# Mutating a nanobody against a Flavobacterium NTF2 family protein

A site built from helix and strand poses a mixed chemical problem. Charged side chains lie beside hydrophobic ones, and backbone groups need hydrogen-bond partners at the right distance and angle. Here the site belonged to a nuclear transport factor 2 (NTF2) family protein from Flavobacterium, and the binder was a nanobody. Every structure and every effect on binding was computed, not measured.

Target sequence: MNKTHFDVVEDADMRLSDALVSQDVGALLHLLHPDAIYTSPHGEVFVGSRNCPASNPQLYRITRLETLERTINFFNSVAVVTAIEKREGLYMDIPFKDLYSTTRMWRFNRNWQMIAATSVII

Starting nanobody: DVQLVESGGGSVQAGGSLRLSCAASGKNFGFYVMGWFRQAPGKEREGVAAGFRVGGRTYYADSVKGRFTVSLDNAENTVYLQMNSLKPEDTALYYCAAAHSTYNGEFLEETMRYWGQGTQVTVSS

Predicted structure:
Amino acid sequence: MNKTHFDVVEDADMRLSDALVSQDVGALLHLLHPDAIYTSPHGEVFVGSRNCPASNPQLYRITRLETLERTINFFNSVAVVTAIEKREGLYMDIPFKDLYSTTRMWRFNRNWQMIAATSVII
Amino acid sequence: DVQLVESGGGSVQAGGSLRLSCAASGKNFGFYVMGWFRQAPGKEREGVAAGFRVGGRTYYADSVKGRFTVSLDNAENTVYLQMNSLKPEDTALYYCAAAHSTYNGEFLEETMRYWGQGTQVTVSS
């Protein structure tokens, strides 16, 4: 296990959580690959970081996020993070509070950027 | 800005018991795992036992299974180690450690972000 890569990916994944909870779209877009792909818990596929729901806080906003479990695995230049998260927020002005199983894929190319993520409600 | 504070170390005769505790103070960053490592003089530090935040999962080194019990209080960010049937080879400096993530689900020294100062456990024959 490469400890330096582990620490950097862990920090990036935690900064992603901070950006989501603070609605910091600039930080979010910096952490995402421009062509990142997100599959929502309802099966909707969003292509491009600017098209992800979290890039529009008026549509989708996480107001509280608690990470209960995070596991990191490495596959060459790709890091796969799995997490169990409690998320609260608003989607199209409708409050939600659910538990999620999420997979996030980070790829190294000069820096680490998230290239894909998917979430399921559990 | 996170500090881990251990307590409960000391000296005991072989066959005795000790209970270690470690509380995290400062700003809580949501630890996934808290646990214990130990280092005897002249030896490498080794994992002893850990509690995981979800599912009541635990880790134990083979040398302590059945004698030591770890418990994690998620609400207080406190980990405990009940050490029973102590042996002279358990003599070591015991460190509390905490991490936000695991590598491959494992309790590894390399993934620990925060460390206590250590508390001495001495078991005499």

Numbering ran sequentially along each chain, without an antibody scheme. At the start, the binder's CDR1 and CDR2 lay against target E66, L68 and E69. Its CDR3 paired with the backbone of target R70 and I72 and reached across to the N-terminal helix. Each round mutated the best nanobody so far, the working design, and was compared with it.

## Round 1: A99->S

A99->S in CDR3 was expected to reduce affinity. The alanine had no steady target contact, whereas the serine hydrogen-bonded to target E10, and binder S101 gained packing on target F6. However, binder R113 lost its salt bridge and hydrogen bond to target D7. The new hydroxyl may have rearranged the polar network for no net benefit. Alanine was kept.

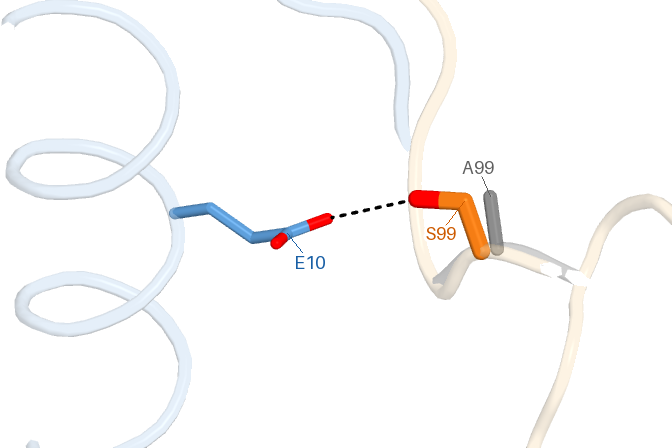
A99->S near target E10, with the old side chain in gray, the new one in orange and target residues in blue. Here and below, any dashes link polar atoms that lie close in one sampled model; the discussion ignores those that don't recur across predictions.

## Round 2: R57->K

R57->K in CDR2 was predicted to leave affinity about the same. Neither side chain made a steady contact with the target, and both carried a positive charge. The working design retained arginine.

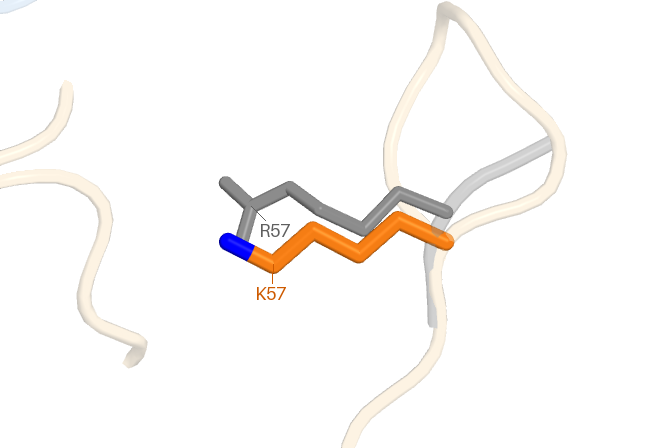
R57->K, with no target residue near enough to be drawn.

## Round 3: S101->R and T111->I

Together, S101->R and T111->I in CDR3 were predicted to destabilize the complex greatly, and no reliable binding geometry emerged. Binder S101 had hydrogen-bonded to target E10 while nestling against R70 and I72, and binder T111 had rested on target F6. Arginine may have been too long for the serine's space, but the two mutations could not be judged separately. Both were discarded.

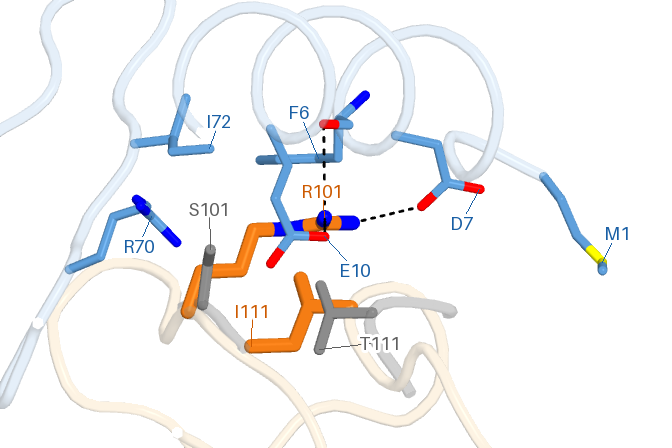
S101->R and T111->I with target M1, F6, D7, E10, R70 and I72.

## Round 4: G30->D and V54->S

G30->D in CDR1 and V54->S in CDR2 were jointly expected to enhance affinity. Position 30 went from no steady contact to grazing target T67. At position 54, serine preserved the valine's packing on target L68 and added a hydrogen bond to E69. A small hydroxyl plausibly suited this spot beside a carboxylate, although neither mutation was tested alone. Both entered the working design.

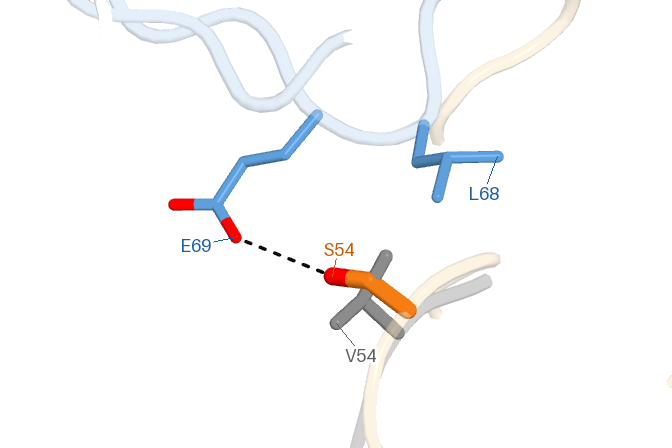
V54->S beside target L68 and E69.

## Round 5: R113->P

R113->P in CDR3 was expected to reduce affinity sharply. The arginine had formed salt bridges with target D7, E10 and D11 and a hydrogen bond to the D7 backbone; proline made no steady contact. Binder H100 also lost its packing on target E10, and binder D30 came close to the like-charged target E66. Proline lacks an amide hydrogen and restricts the backbone, so it may have distorted the loop. It was not adopted.

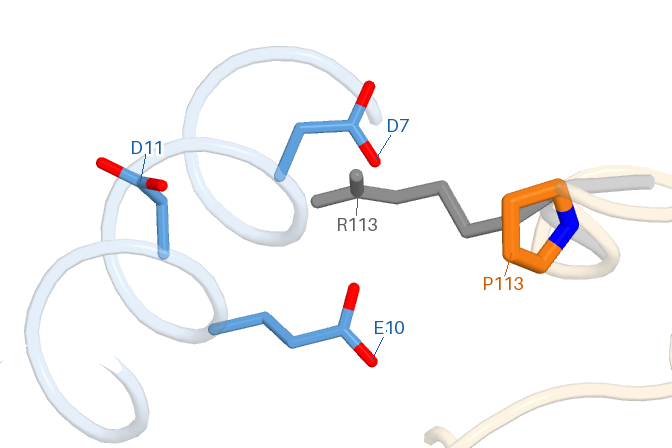
R113->P with target D7, E10 and D11.

## Round 6: S101->Y

A large destabilization of the complex was predicted for S101->Y. The tyrosine reached further than serine, touching target D13 and M14 and hydrogen-bonding to D13 and R70, but the hydrogen bonds to target E10 disappeared. Binder R53, H100 and R113 also lost contacts, while binder D30 gained a hydrogen bond to target R70. The ring probably shifted a loop that had fitted closely around serine, so a wider reach did not mean a better fit. Serine stayed.

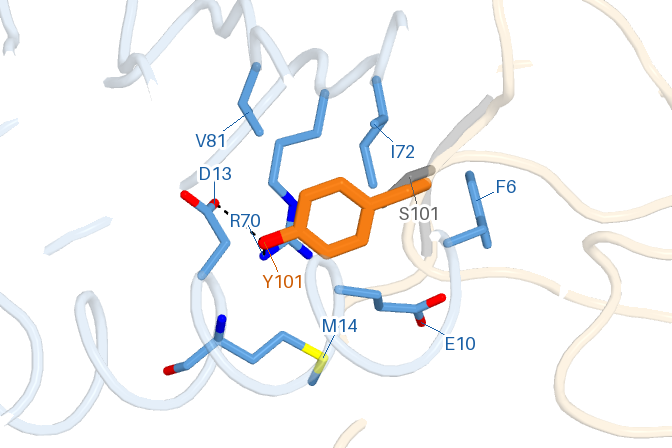
S101->Y among target F6, E10, D13, M14, R70, I72 and V81.

## Round 7: E110->Q

E110->Q in CDR3 had no appreciable effect on predicted affinity. Like glutamate, glutamine lay against target M1 and made a backbone hydrogen bond to K3. Neither contact required a negative charge, which may explain the tolerance. The working design was unchanged.

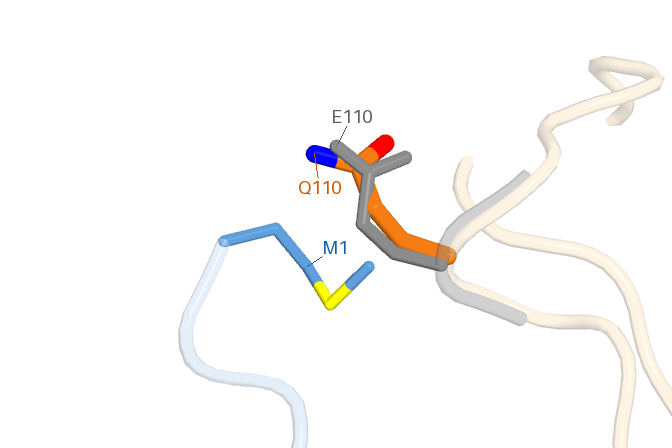
E110->Q next to target M1.

## Round 8: Y32->T

Y32->T in CDR1 was predicted to stabilize the complex. Tyrosine had lain over target L68, E69 and R70, whereas threonine sat against T67, L68 and E69. Binder S54 also gained a backbone-to-backbone hydrogen bond with target L68. Removing the bulky ring may have let CDR2 settle closer to the strand. The mutation was carried forward.

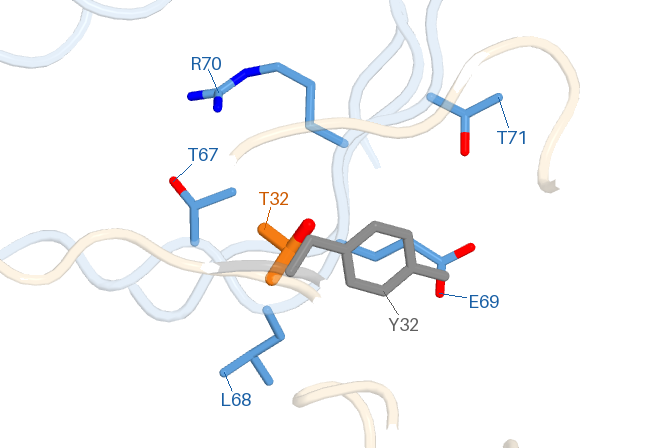
Y32->T along target T67, L68, E69, R70 and T71.

## Round 9: R113->Y

With R113->Y, affinity was expected to remain much the same. Arginine's salt bridge to target E10 and hydrogen bond to the D7 backbone vanished, and tyrosine formed no steady contact in their place. These interactions therefore seemed dispensable in this design, suggesting that proline's penalty in round 5 came more from its backbone than from the lost charge. Arginine was retained.

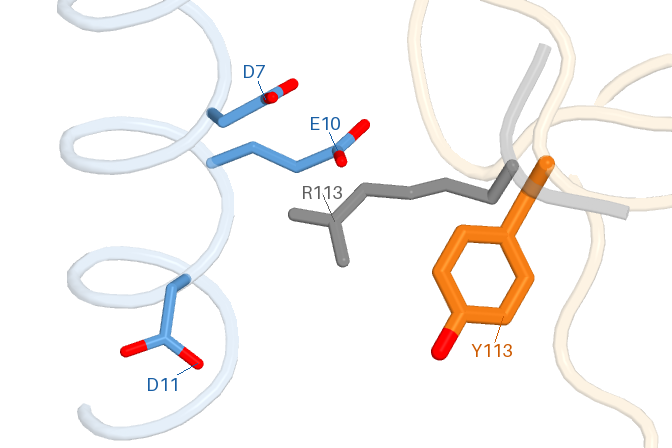
R113->Y with target D7, E10 and D11.

## Round 10: T102->D

T102->D in CDR3 was predicted to destabilize the complex severely, leaving its arrangement uncertain. The threonine had paired its backbone with target R70 and I72 and hydrogen-bonded to T71. Its branched side chain favors an extended backbone, whereas aspartate is a poor strand former and is costly to bury. Either property could have upset the pairing. The mutation was dropped.

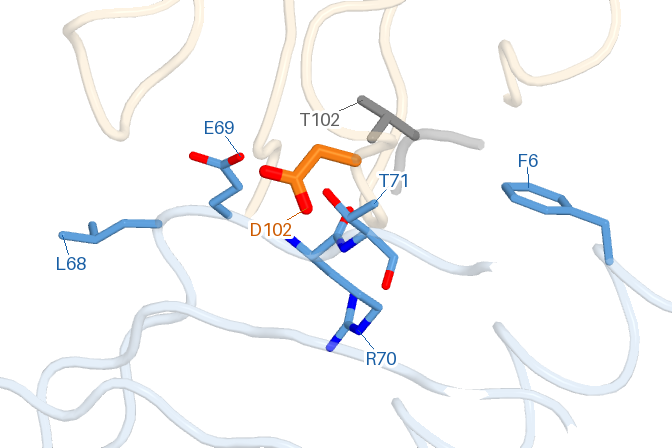
T102->D laid onto the earlier design's pose, with target F6, L68, E69, R70 and T71.

## Round 11: S101->E and Y103->Q

The CDR3 pair S101->E and Y103->Q was expected to reduce affinity greatly, and the variant could not be placed on the target with confidence. Glutamate would have put a negative charge where serine had bonded to target E10. Glutamine removed the ring that had covered target M1, F6 and F74. Either change could have been responsible, and neither was kept.

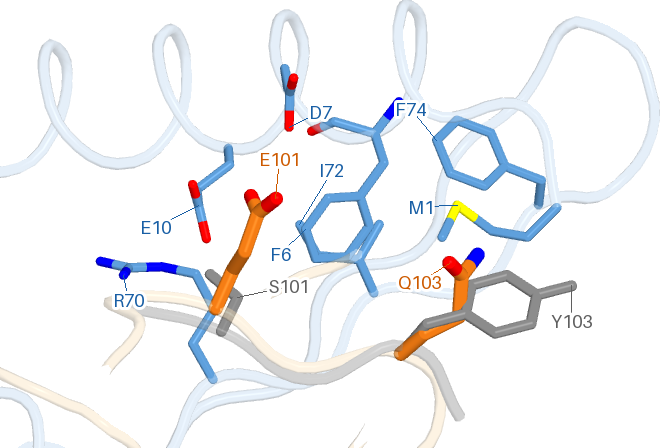
S101->E and Y103->Q laid onto the earlier design's pose, with target M1, F6, D7, E10, R70, I72 and F74.

## Round 12: N104->T

For N104->T in CDR3, the prediction was a strongly destabilized complex with no dependable geometry. Asparagine had made backbone hydrogen bonds with target I72 and N73. Threonine also has those backbone groups, so these contacts alone did not explain the result. Asparagine may have supported a loop conformation that threonine could not easily adopt, and it remained in the working design.

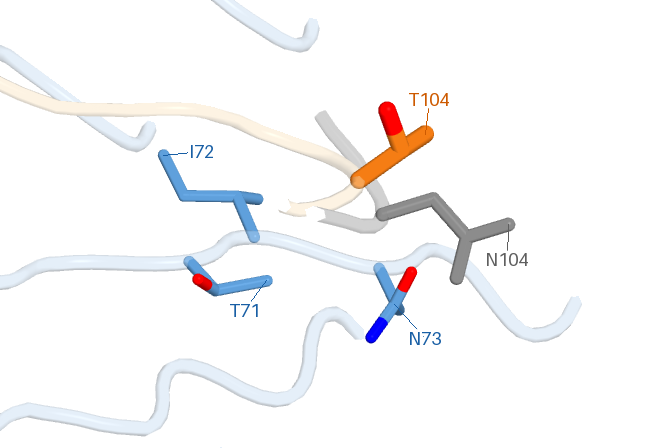
N104->T laid onto the earlier design's pose, with target T71, I72 and N73.

## Round 13: T102->Q and N104->S

Combining T102->Q with N104->S was expected to reduce affinity drastically. No trustworthy model of the complex was obtained, so the new contacts were unknown. Both original residues had paired with the target backbone between R70 and N73. The effects could not be separated, but the result agreed with rounds 10 and 12: polarity alone seemed insufficient at these positions. Both mutations were set aside.

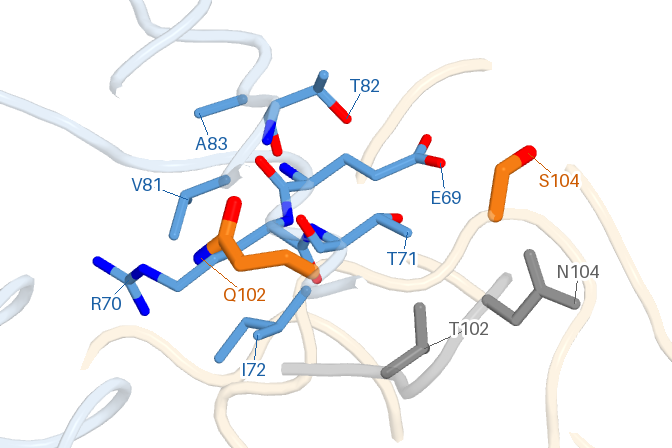
T102->Q and N104->S laid onto the earlier design's pose, with target E69, R70, T71, I72, V81, T82 and A83.

## Round 14: R57->K

Tried on the updated working design, R57->K was predicted to have little effect on stability. Arginine now formed a salt bridge with target E69, which lysine only brushed. The bridge apparently contributed little, perhaps because water competed for the charges. Arginine stayed in place.

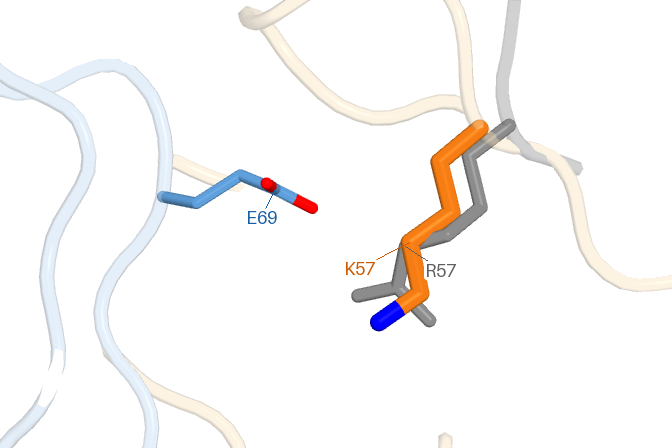
R57->K near target E69.

## Round 15: H100->R

H100->R in CDR3 was expected to enhance affinity. Arginine preserved histidine's packing on target E10 and M14 and its backbone hydrogen bond to R70, while binder S101 gained a hydrogen bond to target R70. A positive charge may have suited the acidic helix, although no salt bridge appeared at position 100. The mutation joined the working design.

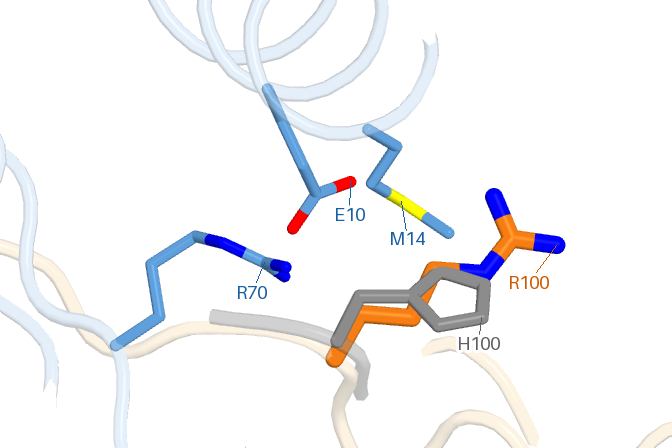
H100->R with target E10, M14 and R70.

## Round 16: R113->K

Predicted affinity was essentially unchanged by R113->K. Lysine maintained the salt bridge to target E10 and added one to D7, but it also approached the positive target K3. These effects may have cancelled, or mattered little at a position that had already tolerated tyrosine. Lysine was not carried forward.

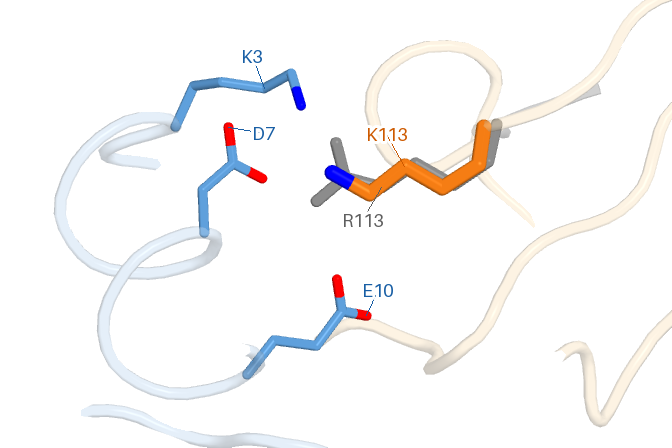
R113->K with target K3, D7 and E10.

## Round 17: Y103->R and R113->K

Y103->R together with R113->K was predicted to destabilize the complex. Of the tyrosine's partners, target M1, F6 and F74, arginine held only F6. Binder N104 lost contacts with target N73, and binder E110 lost its packing on target M1. Lysine again bridged target D7 and E10. Since R113->K alone had been neutral, the penalty probably came from replacing an aromatic ring with a charge on a hydrophobic patch. Neither mutation was retained.

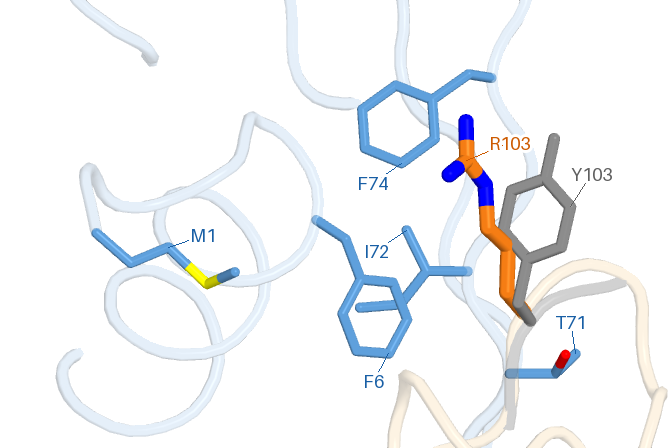
Y103->R with target M1, F6, T71, I72 and F74.

## Round 18: R53->L

R53->L in CDR2 was expected neither to enhance nor to reduce affinity appreciably. Both residues rested on target L68, suggesting that leucine could stand in for the aliphatic part of arginine. The working design kept arginine.

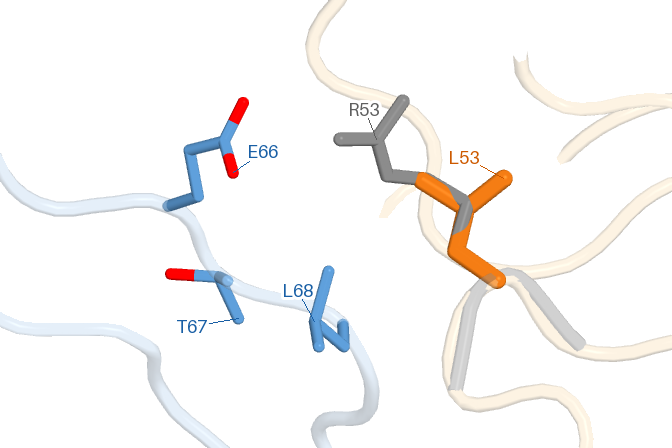
R53->L beside target E66, T67 and L68.

## The final design

The best design overall came from round 15 and carried G30->D, Y32->T, V54->S and H100->R. It was predicted to form a far more stable complex than the starting nanobody, with a confidently modelled interface.

Final nanobody: DVQLVESGGGSVQAGGSLRLSCAASGKNFDFTVMGWFRQAPGKEREGVAAGFRSGGRTYYADSVKGRFTVSLDNAENTVYLQMNSLKPEDTALYYCAAARSTYNGEFLEETMRYWGQGTQVTVSS

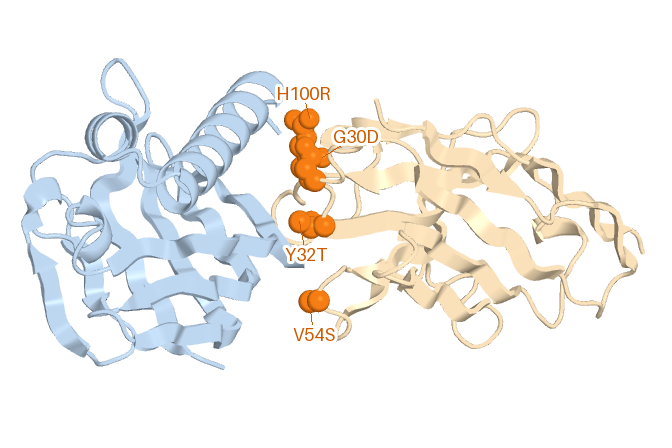
The final complex, with the target in pale blue, the binder in pale orange and the side chains that differ from the start as orange spheres.

## What the target wants from a binder

The predictions favored an interface carried by binder residues 101 to 104, paired with the target strand from R70 to N73. They favored a small hydroxyl at 101 to bond with target E10, threonine at 102, an aromatic ring at 103 over target M1, F6 and F74, and asparagine at 104.

Around this core, they preferred arginine to histidine at binder position 100, against target E10 and M14, and compact threonine to tyrosine at 32, along target T67 to E69. Binder S54, bonded to target E69, and binder D30 were favored as a pair. Binder positions 53, 57, 110 and 113 tolerated some substitutions without a predicted gain.

The predictions argued against bulk at binder position 101, the replacements tried at 102 and 104, a charge in place of the ring at 103, serine at 99 and proline at 113. Extra contacts were no guarantee of higher predicted affinity, particularly when they came at the expense of existing ones.